Scientist: Which surface does the binder cover? The target is a helix-turn-helix transcriptional regulator from Macrococcus, possibly just one domain of it, and the binder is an antibody Fv.

The target sequence is MDLIKPPNLKLKQYMIEHDIKQKELAKVLGITQSLFSQKINENRSTFSLEEVRLLCAYLGLNMHEYFFEENVPKLGLKIKED

The starting Fv is VH: QVQLVQSGAEVKKPGSSVKVSCKASGYTITYSLLHWVRQAPGQGLEWMGWIFAYNDLTQYNEKFKGRVTITADKSTSTAYMELSSLRSEDTAVYYCARYPNPGLYWGQGTTVTVSS VL: DIQMTQSPSSLSASVGDRVTITCKASQNINNNLAWYQQKPGKAPKSLISSASSLQSGVPSRFSGSGSGTDFTLTISSLQPEDFATYFCQQDYSKPFTFGQGTKVEIK

Computed backbone of the complex, before any changes:
Amino acid sequence: MDLIKPPNLKLKQYMIEHDIKQKELAKVLGITQSLFSQKINENRSTFSLEEVRLLCAYLGLNMHEYFFEENVPKLGLKIKED
Amino acid sequence: QVQLVQSGAEVKKPGSSVKVSCKASGYTITYSLLHWVRQAPGQGLEWMGWIFAYNDLTQYNEKFKGRVTITADKSTSTAYMELSSLRSEDTAVYYCARYPNPGLYWGQGTTVTVSS
Amino acid sequence: DIQMTQSPSSLSASVGDRVTITCKASQNINNNLAWYQQKPGKAPKSLISSASSLQSGVPSRFSGSGSGTDFTLTISSLQPEDFATYFCQQDYSKPFTFGQGTKVEIK
């Protein structure tokens, strides 16, 4: 089973918890807030590796945990020996 | 090993300026958020500002607006804090600190004494 | 500016005691609070971020709790190396302000 998570869920949760605005992080990356919104939602755009590195450096985040953690499998089969 | 090494102690007269350096070793400062914090004798800690060395983005505590300038030289992995128009109440130990939340790594501190 | 008020200003305790230090923010800062330890003549050392997240290498006898305006640092069993001054700091909004400090002394 695989569970498909919304894109960048850990980063989004971190931003909410710390009251960090997209505008602030867009400035860190040198991009518009509109483009940041596209990238964080993976709406026809994604963060480059350099942008991930910059976000993690600015926020003090573990890069693997926030950007490269594997998806939690959605259980497609309940049991097993089947 | 990551280290932040600051310049030596300074004695200054009122009205002058001081520039404290903070050299990073064990990594380049390009991908670093660096804070400057000071501590007057027997007092608490006071945040002065930060720099993100990648694009020189800065923000300052408004208490120091117009007197503090924070810069970085990526080629030497060194950040600088300059405080102008010094007053006796600026006597303090000045720290640089690497993010997160000025946090994992602090410089050893630079004592600045302002006296006539 | 957000004011951070620590209690007590100082305390005396013995090795093995449970020590509790509180920090109050003048407005809601969610969980945006850090705790630092500073020994005389030394730079501060980060203990806790985000109110409760223990920094790497910090002994598990240290813990943080709270959210909103009221925060607590707890040392479950005080050790000789824990005699120091402790500061809270908010990183919710600039300027990032510190509490005045709590000095923990040997009894």

Colleague: It covers a mostly helical face. The heavy chain (HC) lies over a largely hydrophobic patch of target Val28, Leu54, Ala57 and Tyr58, bordered by Glu50 and Arg53. The light chain (LC) meets a polar stretch, target Glu17, His18 and Asp19. Numbering is sequential along each chain and follows no antibody scheme. Every structure and binding verdict here comes from computation, with no measurement behind it.

Scientist: What does LC N30L do in the first trial?

Colleague: Predicted affinity decreases. LC Asn30, in CDR-L1, only grazes target Glu17 and Asp19. Leucine puts a hydrocarbon beside those acids, but the variant cannot be placed reliably on the target, so the cause is unclear.

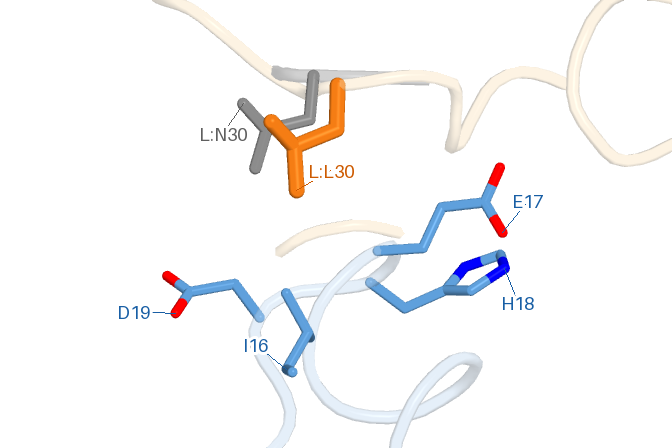
LC N30L is overlaid on the earlier pose, with the old side chain gray, the new one orange, and target Ile16, Glu17, His18 and Asp19 blue. These views use one predicted model apiece and draw its polar contacts as dashes; the description keeps to bonds found in a majority of the models.

Scientist: And HC Y31N with L57S?

Colleague: The pair is predicted to bind much more weakly. HC Tyr31, in CDR-H1, hydrogen-bonds to target Glu50 and rests against Arg53 and Leu54, while HC Leu57, in CDR-H2, brushes target Lys27 and Val28. No dependable pose emerges. Both replacements are smaller and polar, so lost packing is a plausible cause.

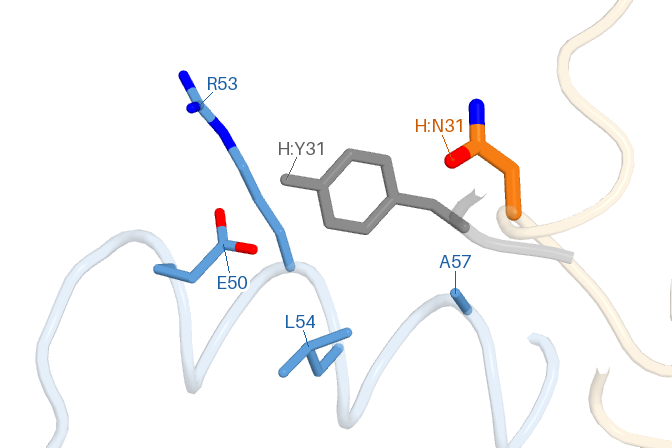
HC Y31N is shown with target Glu50, Arg53, Leu54 and Ala57.

Scientist: What about HC G103T?

Colleague: Predicted binding is essentially unchanged. Neither glycine nor threonine makes a lasting target contact from this CDR-H3 position. The substitution is set aside, and the starting Fv remains the best design so far.

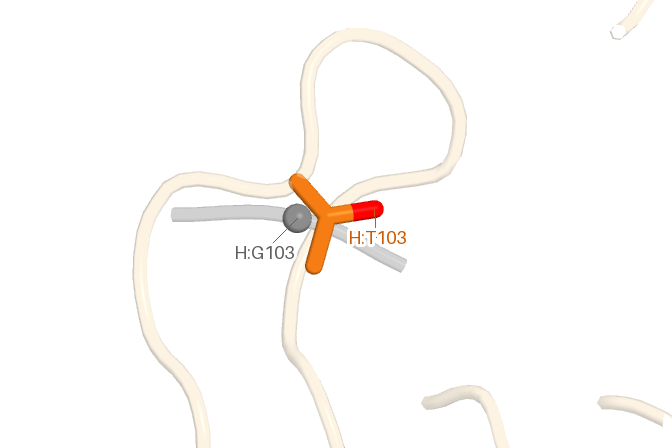
HC G103T is shown, with no target residue near enough to draw.

Scientist: How do HC L33I and N55D fare together?

Colleague: They come out far behind in the prediction, with the pose unresolved. HC Leu33 lies against target Tyr58, and HC Asn55 hydrogen-bonds to the backbone of target Val28. Isoleucine branches closer to the main chain, and aspartate lacks the amide that lets asparagine donate a hydrogen bond. Either could matter.

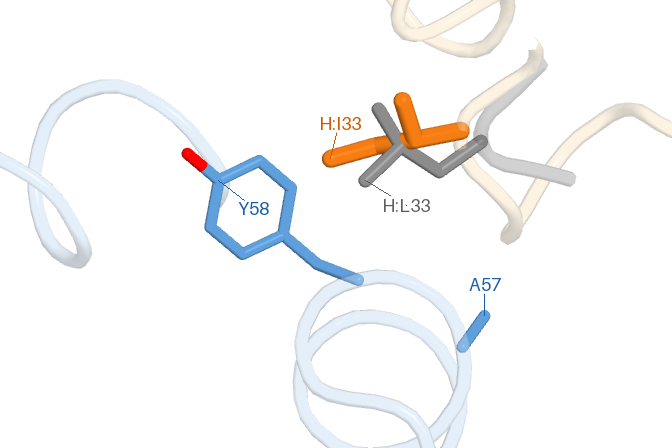
HC L33I is overlaid on the earlier pose beside target Ala57 and Tyr58.

Scientist: Suppose HC N55D is paired with Y31Q instead?

Colleague: Predicted affinity drops sharply, and the binder's placement is uncertain. Glutamine can hydrogen-bond but lacks the broad ring that HC Tyr31 lays against target Arg53 and Leu54. Since N55D comes along, neither substitution can be blamed alone.

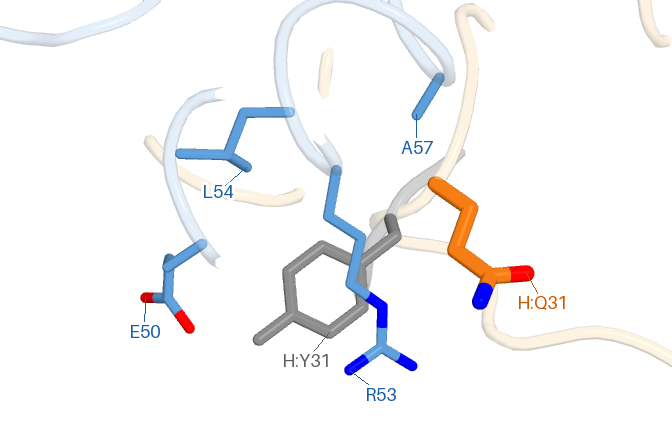
HC Y31Q is overlaid on the earlier pose beside target Glu50, Arg53, Leu54 and Ala57.

Scientist: What happens with HC Y54L and LC N30K?

Colleague: Predicted binding is greatly reduced. HC Tyr54, in CDR-H2, sits against the target's Leu54, and leucine would trade its flat ring for a smaller, branched surface. The LC lysine might seem suited to target Glu17 and Asp19, but there is no trustworthy pose to show such a pairing.

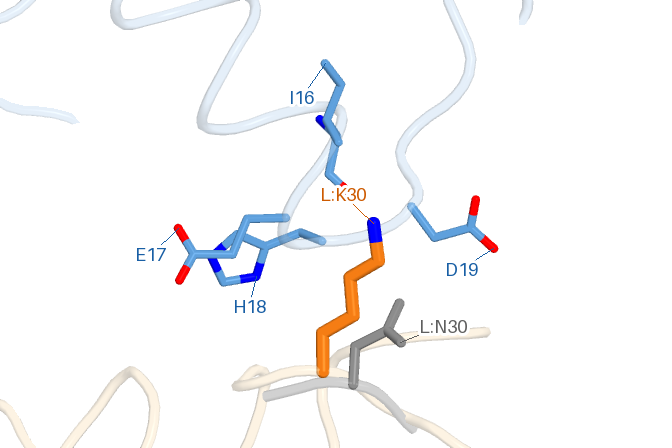
LC N30K is overlaid on the earlier pose near target Ile16, Glu17, His18 and Asp19.

Scientist: Take HC Y31D, F52L, Y54K and L57Y together.

Colleague: That variant falls far behind in the prediction and has no settled pose. HC Phe52 normally nestles among target Val28, Leu54, Ala57 and Tyr58. Its ring goes, along with those of HC Tyr31 and Tyr54, while aspartate could repel target Glu50. A new tyrosine at the fringe apparently cannot compensate.

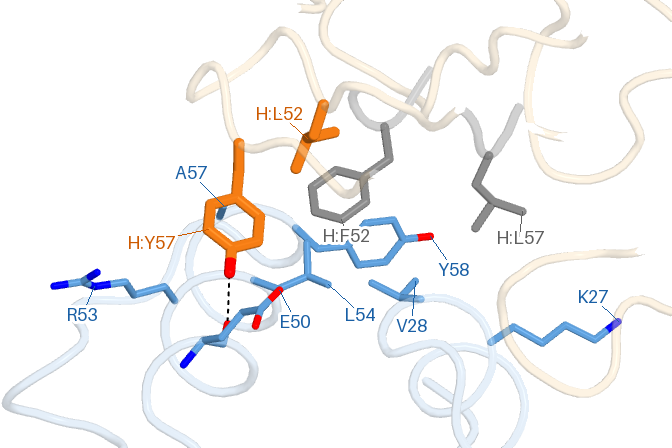
HC F52L and L57Y are shown with target Lys27, Val28, Glu50, Arg53, Leu54, Ala57 and Tyr58.

Scientist: And HC F52I and L57D, with LC N32T and Y92H?

Colleague: Predicted affinity decreases steeply, and no clear binding arrangement remains. In the starting design, LC Asn32 hydrogen-bonds to target His18, and LC Tyr92, in CDR-L3, to target Asp19. Shorter replacements may not reach those partners. Meanwhile HC loses a ring over the hydrophobic patch and gains a charge near target Val28, so the effects cannot be separated.

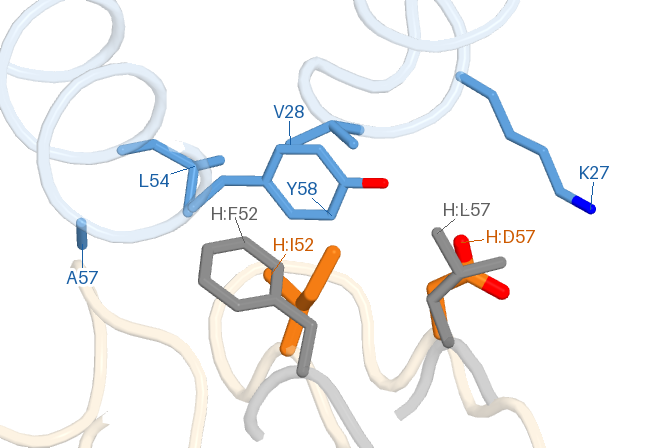
HC F52I and L57D are shown with target Lys27, Val28, Leu54, Ala57 and Tyr58.

Scientist: What comes of HC W50M, Y54R, N55M and Y99I?

Colleague: This set is predicted to bind far more weakly, without a credible pose. HC Trp50 leans on target Tyr58, and HC Tyr99, in CDR-H3, skims target Ala57, Leu59 and Gly60. Flexible or smaller side chains replace the rings, and methionine cannot reproduce the backbone hydrogen bond of HC Asn55. Several losses may add up.

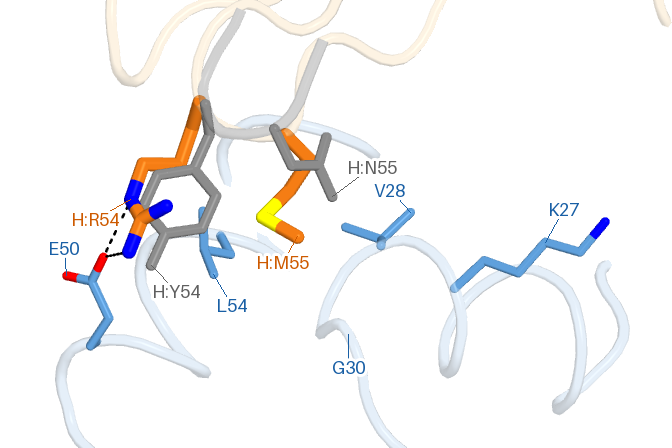
HC Y54R and N55M are shown with target Lys27, Val28, Gly30, Glu50 and Leu54.

Scientist: How about HC Y31R with Y54F?

Colleague: There is a large decrease in predicted affinity, and the pose is again doubtful. Arginine could in principle pair with target Glu50, but it would also approach the positive Arg53. Phenylalanine keeps the ring that meets target Leu54, so I suspect the loss of HC Tyr31, though this trial does not isolate it.

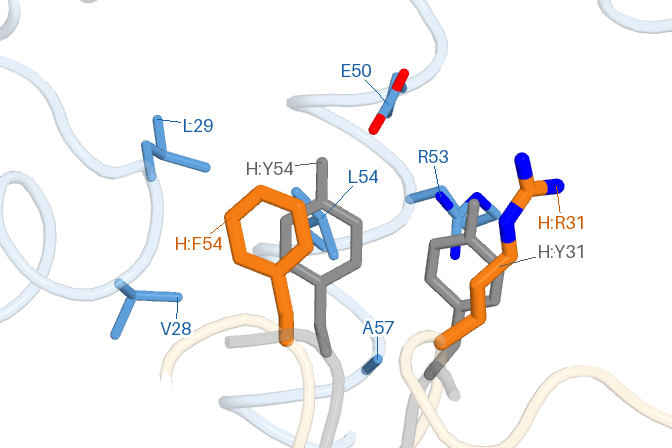
HC Y31R and Y54F are shown with target Val28, Leu29, Glu50, Arg53, Leu54 and Ala57.

Scientist: And HC F52V with L57W?

Colleague: The prediction puts it far behind and offers no firm placement. Valine probably fills too little of the space HC Phe52 occupies, and tryptophan may crowd target Lys27 and Val28. Added bulk at the rim need not replace bulk at the center.

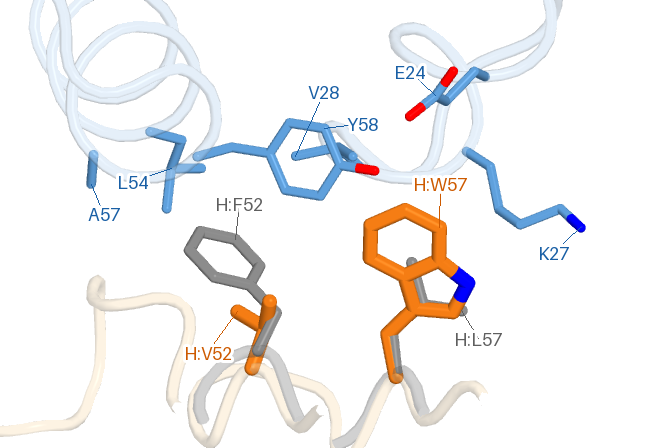
HC F52V and L57W are overlaid on the earlier pose near target Glu24, Lys27, Val28, Leu54, Ala57 and Tyr58.

Scientist: What of HC Y31E, F52I and Y54W, plus LC Y92N?

Colleague: Predicted binding is much reduced, with no convincing complex. Glutamate would face the like charge of target Glu50, isoleucine offers the hydrophobic patch less surface, and tryptophan demands more room by target Leu54. The LC asparagine may fall short of target Asp19. Any of these could contribute.

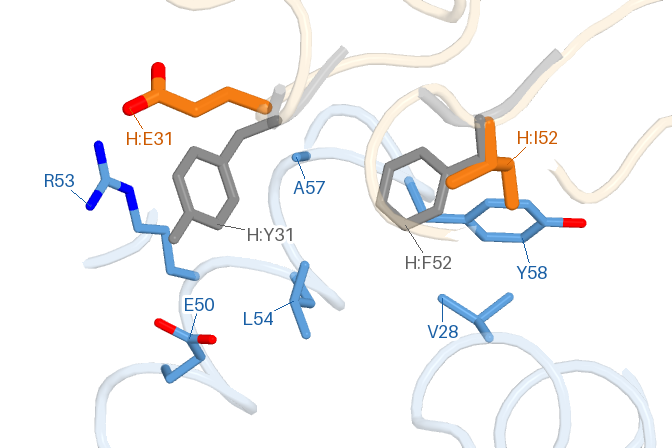
HC Y31E and F52I are overlaid on the earlier pose near target Val28, Glu50, Arg53, Leu54, Ala57 and Tyr58.

Scientist: How does HC A53P with L57K turn out?

Colleague: It is predicted to bind much more weakly, and its position on the target is unreliable. HC Ala53 has no persistent target contact, but proline could distort the loop between HC Phe52 and Tyr54. The new lysine would also sit near target Lys27. The starting Fv is still the best design so far.

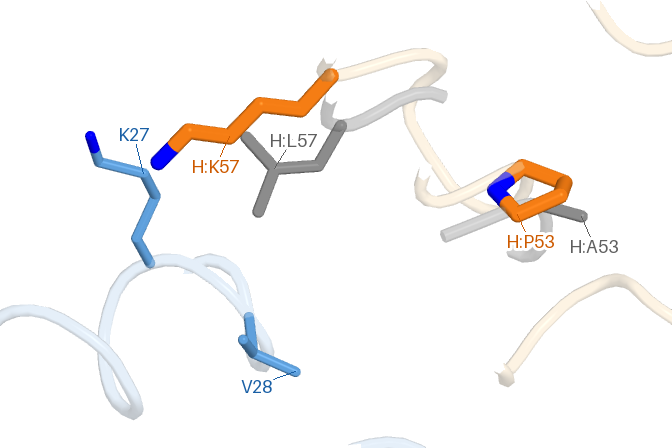
HC L57K and A53P are overlaid on the earlier pose near target Lys27 and Val28.

Scientist: What about HC P102Q with LC N30L, N31K and D91S?

Colleague: Predicted affinity increases greatly, and all four substitutions carry forward in the new best design so far. LC Leu30 lies against target Glu17, His18 and Asp19, which asparagine scarcely reached. LC Asn31 had hydrogen-bonded to target Glu17. Its replacement, Lys31, bonds to that residue backbone to backbone and also contacts His18, while LC Asn32 shifts its hydrogen bond to the His18 backbone.

HC Gln102 brushes target Asn62, where proline had no regular contact. LC position 91 stays off the target, though removing its acid and adding a lysine may suit this acidic stretch. No single substitution earns the credit, and since N30L alone came out behind, its effect seems to depend on the others.

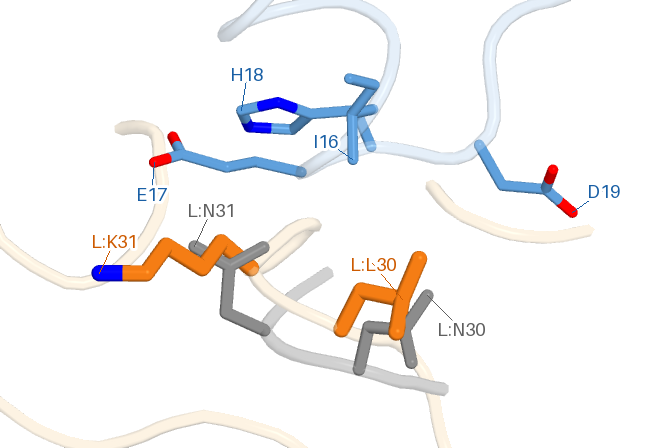
LC N30L and N31K are shown with target Ile16, Glu17, His18 and Asp19.

Scientist: What does HC G103T do on this background?

Colleague: This time it comes out ahead in the prediction and is kept. The position still makes no lasting target contact, but other contacts shift. HC Tyr99 settles against target Leu59, HC Gln102 hydrogen-bonds to the Leu59 backbone, and HC Asn55 gains a bond to the backbone of target Lys27. LC Leu30 loses touch with target His18 and Asp19, and LC Asn32 loses its backbone bond to His18. Threonine may restrict CDR-H3 in a way that helps only after the preceding substitutions, perhaps the neighboring P102Q.

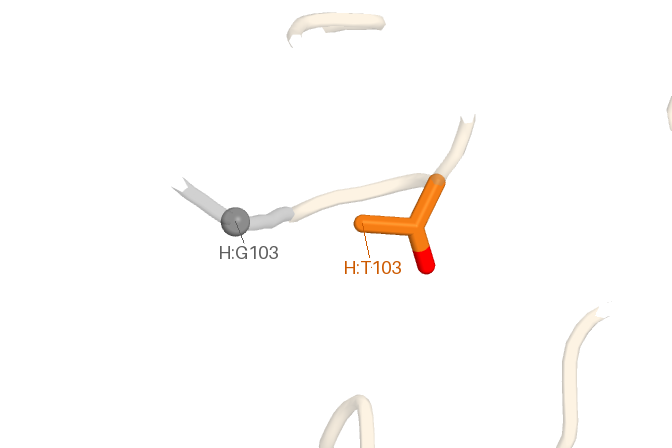
HC G103T is shown with the old binder overlaid on the new pose and no target residue near enough to draw.

Scientist: And adding HC Y54F with P100E?

Colleague: Predicted binding is improved, making this the best design so far. HC Tyr54 had picked up a hydrogen bond to target Glu50. Phenylalanine gives that up but keeps the contact with target Leu54, suggesting the hydroxyl is dispensable. HC Pro100 grazed target Gly60, whereas glutamate has no stable contact. HC Tyr99 gains a hydrogen bond to the backbone of target Leu59, possibly because removing proline lets the loop adjust. Either substitution could be responsible for the gain.

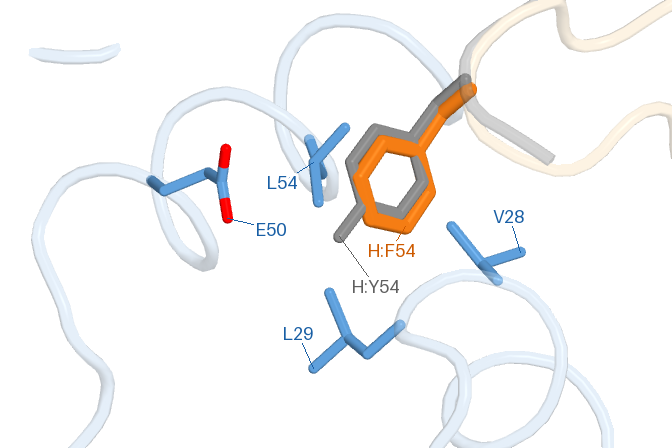
HC Y54F is shown with target Val28, Leu29, Glu50 and Leu54.

Scientist: What follows from HC F54L with L57I?

Colleague: Predicted affinity decreases markedly, so neither is kept. The new leucine still meets target Leu54, and the isoleucine meets target Lys27 and Val28, just as their predecessors did. However, HC Tyr31 loses both its hydrogen bond and its packing with target Glu50, and HC Asn55 loses its bond to the Lys27 backbone. The altered shapes may shift the neighboring side chains even while their own contacts survive.

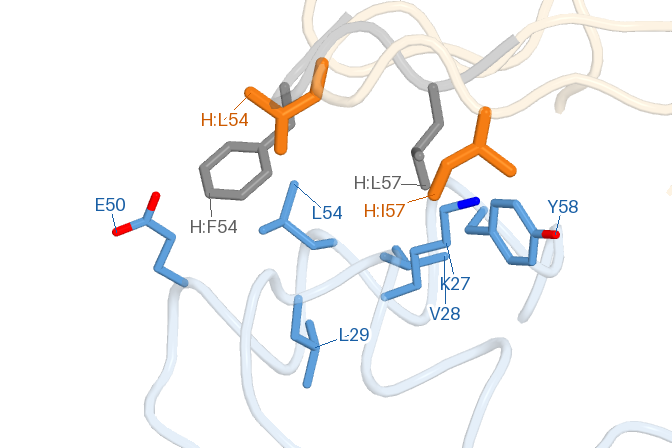
HC L57I and F54L are shown with target Lys27, Val28, Leu29, Glu50, Leu54 and Tyr58.

Scientist: Which design is best overall?

Colleague: The one carrying HC Y54F, P100E, P102Q and G103T with LC N30L, N31K and D91S. It is predicted to bind far more tightly than the start, and its interface is modelled with confidence.

Its sequence is VH: QVQLVQSGAEVKKPGSSVKVSCKASGYTITYSLLHWVRQAPGQGLEWMGWIFAFNDLTQYNEKFKGRVTITADKSTSTAYMELSSLRSEDTAVYYCARYENQTLYWGQGTTVTVSS VL: DIQMTQSPSSLSASVGDRVTITCKASQNILKNLAWYQQKPGKAPKSLISSASSLQSGVPSRFSGSGSGTDFTLTISSLQPEDFATYFCQQSYSKPFTFGQGTKVEIK

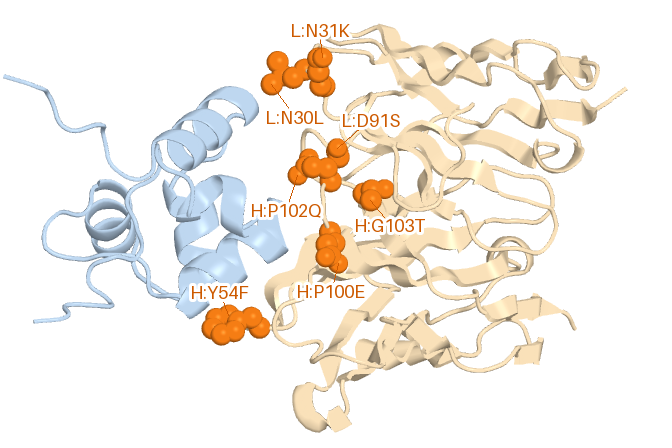
The final complex shows the target in pale blue, the binder in pale orange, and side chains that differ from the start as orange spheres.

Scientist: So what does this target want from a binder?

Colleague: The predictions favor aromatic cover for the hydrophobic patch. HC Phe52 sits centrally, HC Phe54 meets target Leu54, and HC Trp50 and Leu33 contact target Tyr58. At the patch's edge, HC Tyr31 supplies both a ring and a hydrogen bond to target Glu50.

Around that core, they favor polar groups that reach the target's backbone: HC Asn55 to Lys27 and Val28, with HC Leu57 nestled alongside; HC Tyr99 to Leu59; and HC Gln102 to Leu59 and Gly60. In the final model, LC Lys94 bonds to the backbone of target Tyr58 and LC Tyr92 to that of Glu17, while LC Leu30 and Asn32 rest against target Glu17 and His18, respectively.

They disfavor variants that replace the rings at HC 31, 52 or 54 with aliphatic or charged side chains, or that alter HC Asn55 or Leu57, although all such changes came in combinations. They also argue against judging a substitution on one background, since HC Thr103 helps in only one setting, and does so without a steady contact of its own.